User: The target is antibiotic biosynthesis monooxygenase from Solirubrobacterales: MHELEIIALFTPAEHRAQDVEDVLKAAVTPSRAEPGNVAYAVRRLAGTPTRYAVLERWADDEAFAAHGQTPHIRRLLDRADELLTGPPELLHFAAGEVA
The starting Fv, numbered sequentially along each chain, is: VH: QVQLPESGPRLVKPSETLSLTCSVSGELLGVFIFLWTWIRQHPGKGLEWIGNIFASGGAYYSPSLKTRLTISIDTSKNQFYLRLNSATAADTAVYYCARATVSPSLLLLGTFYMDVWGQGTTVTVSS VL: DIVMTQSPLSLPVTPGEPASISCRSSQSLRVIFNFYSLDWYLQKPGQSPQLLIYLASERASGVPDRFSGSGSGTYFTLKISRVEAEDVGVYYCMQSLELPYTFGQGTKVEIK

Predicted structure:
């Protein structure tokens, strides 16, 4: 098993947090339906400024790469310049647990 | 100190299959988001992207070679492979393997860059 | 296919002086925000290529700060602020926005 765990961090532009939340929510159901999606959830980080995390698990690297090509993700990316202060930061983990 | 030595026969007869191996050291092929890449350079010419493969086996090929080309990977051996069927003199080139990586701040699409290259191996297709 | 066109194709240089290489793409290489999927590689004589610049302007690890990349859209520039003898070789730009990934023709930099 070579599942990928990914945390994608989204930082809304000033006064755009609700719009970011709405577009991230819209991607949940179609993302969960993708071949190779194991888990896909959106969480709001505590504190200020408001940020969102997408918690993702994918069966393999190809499944995650295909996710980036889907219409529902491309629609999100088309609004990124409008809605975000910068590109989402993606954190992904090395294979195996440290502990 | 990731290293990517290429290996395989240096002389291939026309119509036979050109087969190369890239051996990856210092890296686990199946645990990171990398594209394992083949590039070639014809004598006295520039660089040509041939194709790449994910650790999971998803491969992508240059359209000009797609009908003759297979790229495969064996993560248990830390190796990936190039097979180019029906070789002709036009396939004479130096063949490089490379590791392509992605910036954490960007999504996967269209942002890979080759941060580590092999030393290259010359393959001659001749009678 | 995205066509990458470099200029000049041959660039004789004098050590200590600046040098500049341009790369033009047949369509925008914009990924998101001000990030462009345009990389620069150097192939020194007898060696394999090595990464210099990625995302148009980001210097790769270990690359001296005399190398800089800039540009946007369809036009990009690699600059060497003061050329050194070890900088000779062939410079290639590459786009990885769309398959097939494509290189420019190369710019051969050599000492006058």

Model: All structures and binding effects here are inferred by computation rather than observed.

User: Might the variant with VH S105N and VL F33A be expected to bind more poorly?

Model: Yes, far poorer binding is expected. VH Ser105 only grazes the target, but VL Phe33 lies against its Ala80, Asp81 and Leu84 through Pro87. Losing that ring plausibly matters, though the variant has no reliable pose and neither replacement is isolated.

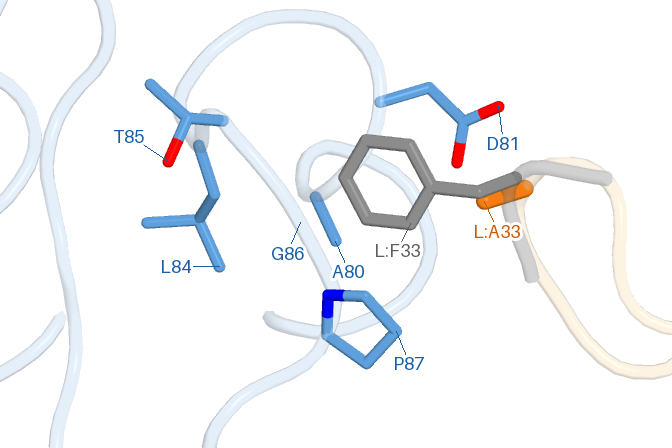
VL F33A overlaid on the earlier pose near Ala80, Asp81 and Pro87, with the old side chain gray, the new orange and target residues blue. Throughout, dashed lines are the polar contacts of just the one model drawn; the text follows the consensus of the predictions, so the two can differ.

User: True or false: VH V31I with VL F33N strengthens predicted binding.

Model: False; predicted binding gets much weaker. VH Val31 has no lasting target contact, so suspicion falls on trading the broad ring of VL Phe33 for a small polar amide. The pose is too uncertain to confirm this.

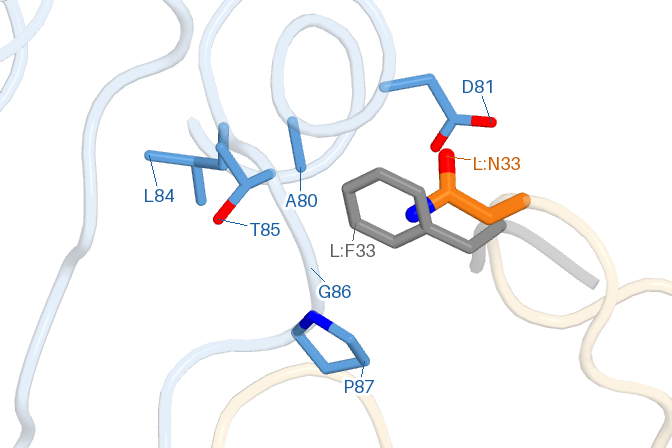
VL F33N overlaid on the earlier pose near target Asp81, Leu84 and Pro87.

User: What do VH F32Y and VL I32Y do to affinity?

Model: They lower predicted affinity sharply. VH Phe32 makes no consistent contact, while VL Ile32 rests on target Ala80 and Pro87. Tyrosine might be too bulky there, but no dependable pose emerges.

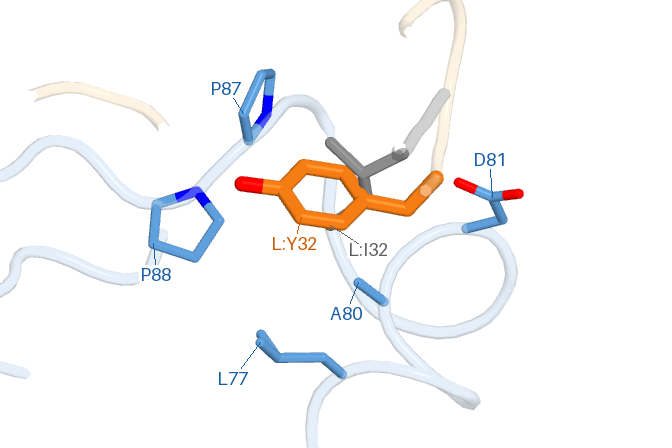
VL I32Y beside target Leu77, Ala80 and Pro87.

User: Does the variant with VH L109Y and VL F33L gain or lose affinity?

Model: It loses a great deal of predicted affinity. The pair alters both VH Leu109, which touches target Leu77, and the VL Phe33 ring. With the binding mode unresolved, either could be responsible.

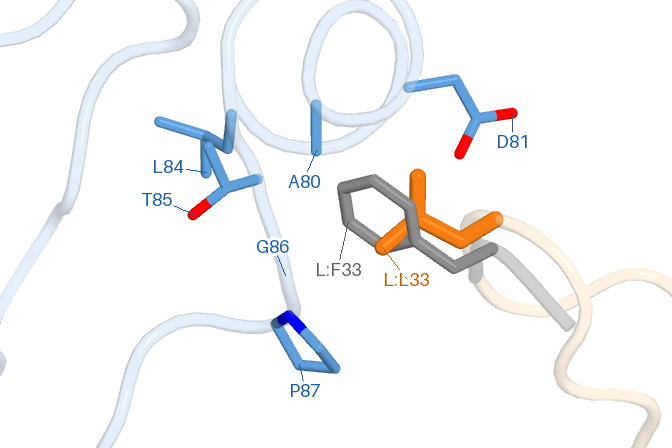
VL F33L beside target Ala80, Asp81 and Pro87.

User: Would VH F32L with VH S105T be expected to bind less well than the incumbent?

Model: Yes, much weaker binding is predicted, without a trustworthy pose. The original contacts don't explain it: VH Phe32 has no stable contact, and VH Ser105 merely brushes target Pro87 and Pro88. The starting design remains the incumbent.

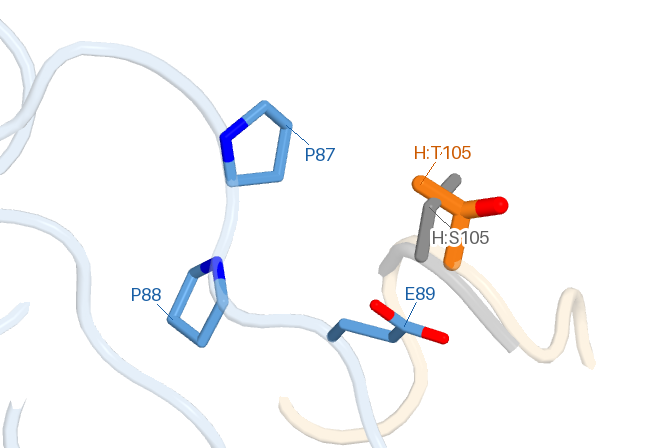
VH S105T overlaid on the earlier pose near target Pro87, Pro88 and Glu89.

User: Are VH S103D and VH L109A bad news for binding?

Model: No, the prediction is good news, and this pair becomes the incumbent. VH 103 has no steady contact either way. VH 109 gives up packing on target Leu77 for a backbone hydrogen bond to target Gln69, while VL Ile32 picks up Leu77. A smaller side chain may let CDR-H3 settle differently, though the credit cannot be divided.

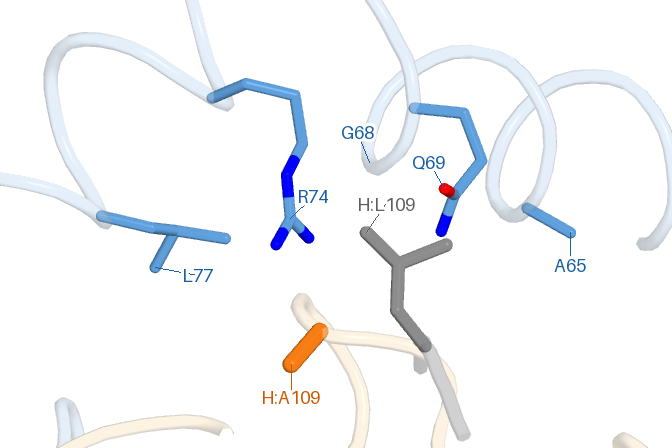
VH L109A near target Gln69, Arg74 and Leu77.

User: Might the VL R30K variant be expected to bind more poorly?

Model: No; it is predicted to bind better, and it is carried forward. Lysine keeps arginine's salt bridge with target Asp81. VH Tyr60 gains contact with target Glu62 and VL Ile32 with Ala80, while VH Leu108 loses Leu77. Since the charge pairing persists, the benefit may come from those small shifts.

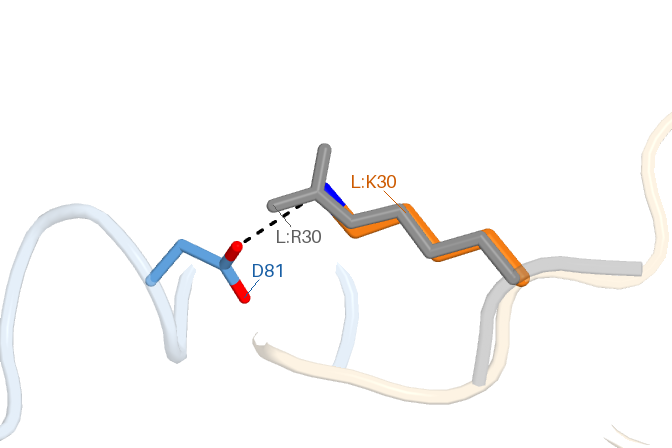
VL R30K beside target Asp81.

User: True or false: VH G58R with VH G110L strengthens predicted binding.

Model: False; modelled binding gets weaker. The glycines only skim the target, whereas VH Arg58 meets target Glu62 and VH Leu110 meets Ala65. VH Leu108 also regains Leu77. However, VH Tyr60 loses Glu62, and VH Ala109 loses its bond to Gln69. The added bulk may displace more useful contacts.

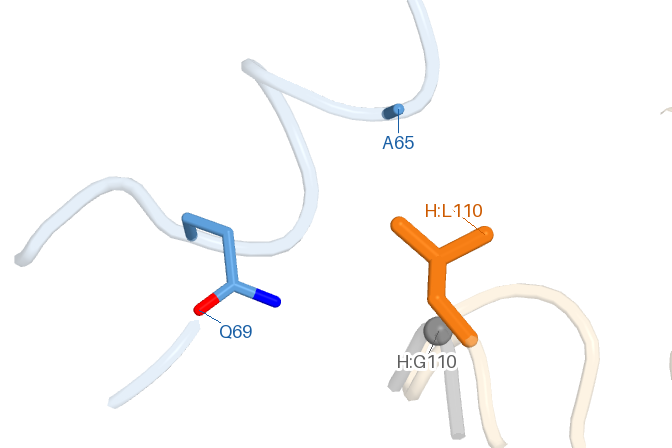
VH G110L near target Ala65 and Gln69.

User: What do VH G58P and VH L107F do to affinity?

Model: They lower it greatly in the prediction. VH Pro58 presses on target Glu62, and VH Phe107 reaches Phe64 and His92 as well as leucine's partner, Leu90. VH Leu108 loses Leu90, however. The ring may crowd its neighbour, or proline may strain CDR-H2.

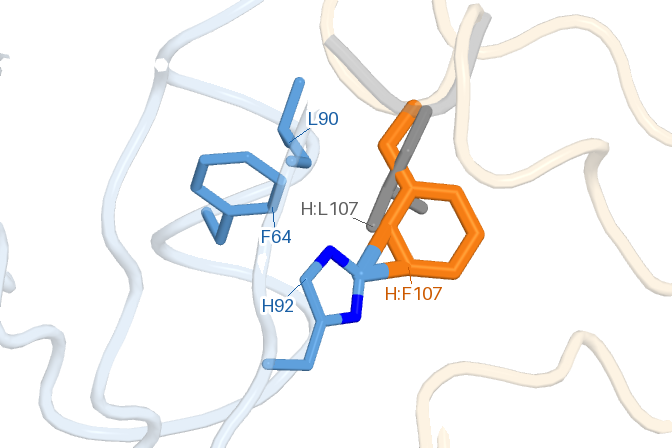
VH L107F among target Phe64, Leu90 and His92.

User: Does the variant with VH T111I and VL I32M gain or lose affinity?

Model: It gains predicted affinity and becomes the incumbent. VH 111 makes no sustained contact before or after. VL Met32 keeps isoleucine's partners, target Leu77, Ala80 and Pro87, and VH Leu108 recovers Leu77. Flexible methionine may fit this hydrophobic patch better, but either replacement could contribute.

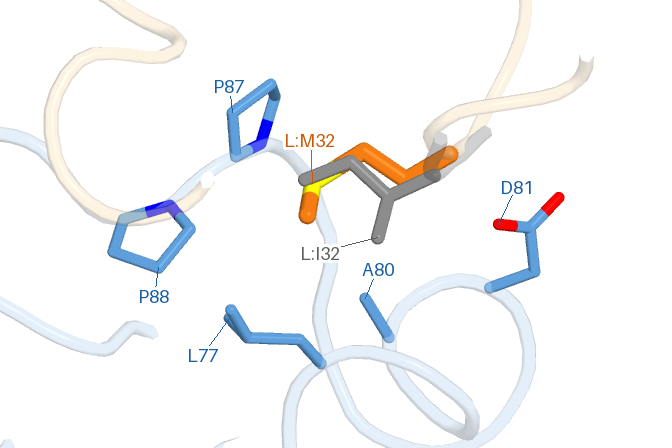
VL I32M against target Leu77, Ala80 and Pro87.

User: Would VH V31P with VH L108G be expected to bind less well than the incumbent?

Model: Yes, weaker binding is predicted. VH Pro31 adds only a glancing touch on target His92. VH Leu108 nestles among target Phe64, Ile73, Leu77 and Leu90, a surface glycine scarcely reaches. New contacts, including VH Phe112 on target Ala65, apparently fail to compensate.

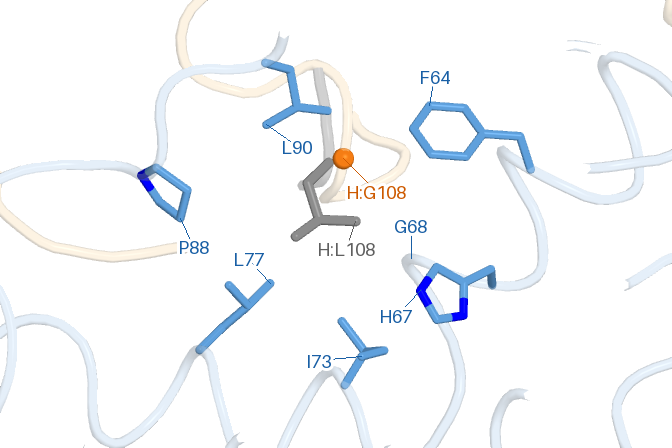
VH L108G, from the paired variant, near target Phe64, Ile73, Leu77 and Leu90.

User: Is VH L108G alone bad news for binding?

Model: Yes, it is predicted to be bad news, so this replacement suffices for a loss. VH Gly110 gains a backbone hydrogen bond to target Gln69, and VL Met32 reaches Pro88, but these seem not to repay the lost hydrophobic packing.

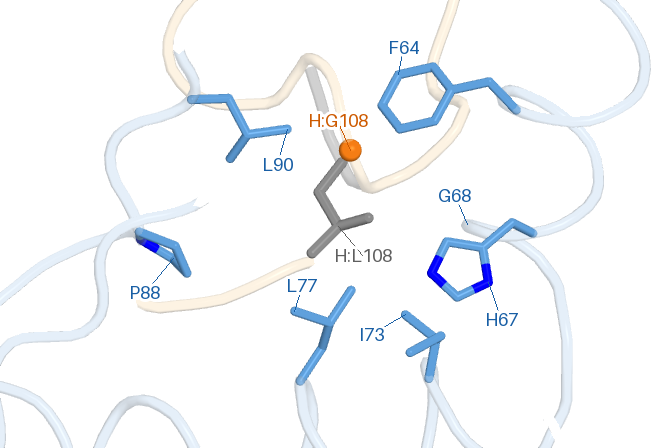
VH L108G alone near target Phe64, Ile73, Leu77 and Leu90.

User: Might the VH F32L variant be expected to bind more poorly?

Model: No; predicted binding is similar, and the incumbent stays. VH Phe32 now leans on target His92. Leucine hardly reaches it, but VH Ile33 takes up that contact, perhaps making the ring dispensable.

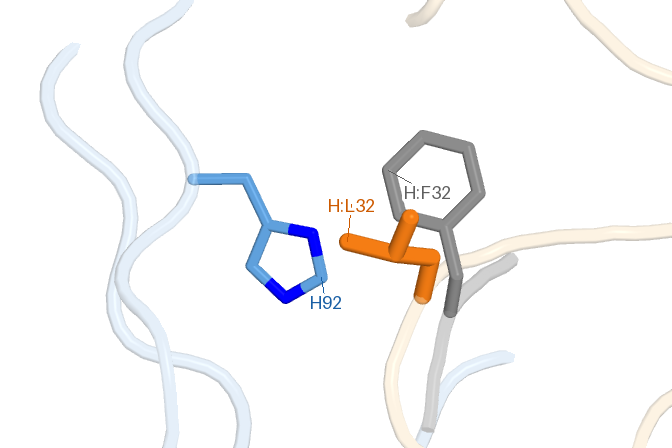
VH F32L beside target His92.

User: True or false: VL F33L alone strengthens predicted binding.

Model: False; computed binding gets far weaker. Leucine retains target Ala80, Asp81, Gly86 and Pro87, including the backbone hydrogen bond to Asp81, but loses Leu84 and Thr85. Hydrophobicity alone seems insufficient without the ring's flat reach.

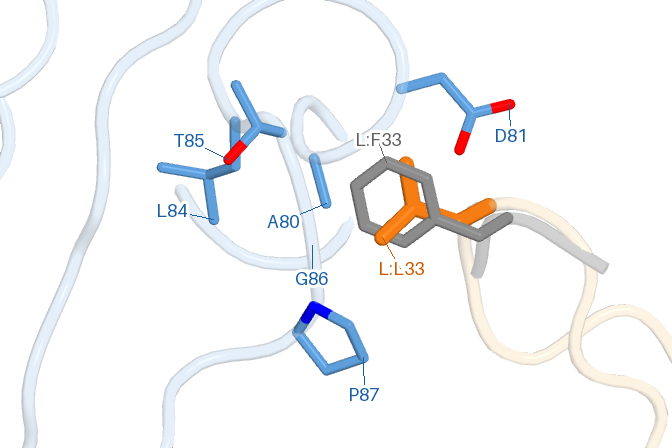
VL F33L near target Asp81, Leu84, Thr85 and Pro87.

User: What do VH A109Q and VL F33R do to affinity?

Model: They lower predicted affinity steeply. VL Arg33 forms a salt bridge with target Asp81 and hydrogen bonds to the backbone of Asp81, Leu84 and Thr85, but surrenders most of the ring's packing. VH Gln109 trades the bond to target Gln69 for contact with Leu77, which VL Met32 loses. Polar bonds seem a poor substitute for the ring, though both replacements may hurt.

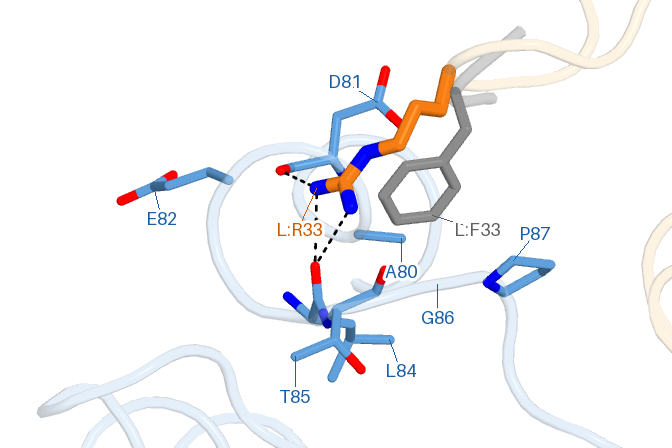
VL F33R near target Asp81, Leu84 and Thr85.

User: Does the variant with VH F32L and VH L108G gain or lose affinity?

Model: It loses predicted affinity. VH 32 shifts from target His92 to Leu4, while VH Gly108 again leaves the patch around target Phe64 and Leu90 largely uncovered. The single replacements point to the glycine as the cause.

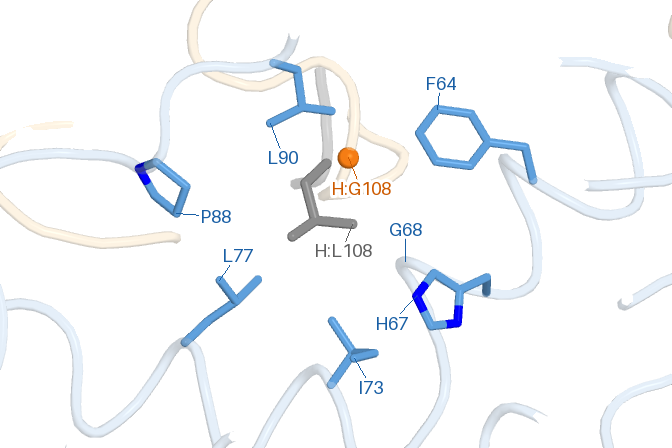
VH L108G, from the variant with VH F32L, near target Phe64, Leu77 and Leu90.

User: Which design is best overall, and what does this target want?

Model: The best carries VH S103D, L109A and T111I with VL R30K and I32M. It has a confident modelled interface and is predicted to bind far better than the start: VH: QVQLPESGPRLVKPSETLSLTCSVSGELLGVFIFLWTWIRQHPGKGLEWIGNIFASGGAYYSPSLKTRLTISIDTSKNQFYLRLNSATAADTAVYYCARATVDPSLLLAGIFYMDVWGQGTTVTVSS VL: DIVMTQSPLSLPVTPGEPASISCRSSQSLKVMFNFYSLDWYLQKPGQSPQLLIYLASERASGVPDRFSGSGSGTYFTLKISRVEAEDVGVYYCMQSLELPYTFGQGTKVEIK

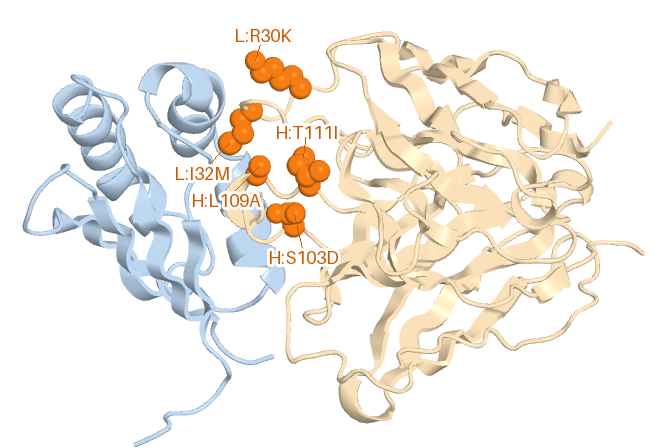
The whole final complex, target pale blue and binder pale orange, with side chains that differ from the start as orange spheres.

The predictions favor hydrophobic coverage of two neighbouring areas: phenylalanine at VL 33 across target Ala80, Asp81 and Leu84 through Pro87, and leucine at VH 108 among target Phe64, Ile73, Leu77 and Leu90. Between them, methionine suits VL 32. Lysine is preferred to arginine at VL 30, opposite target Asp81, and a small VH Ala109 accompanies the backbone bond to target Gln69. VH Phe54, Ala55 and Ser56 hold target Asp61, though no round varies them, while VH 32 tolerates leucine in the final design.

The predictions argue against replacing VL Phe33 or stripping the side chain from VH 108. Less certainly, since the evidence comes from pairs, they disfavor replacing VH Gly58, Ser105 or Gly110, and putting rings at VH 107 or VL 32. Extra contacts seem to offer little when they cost existing packing.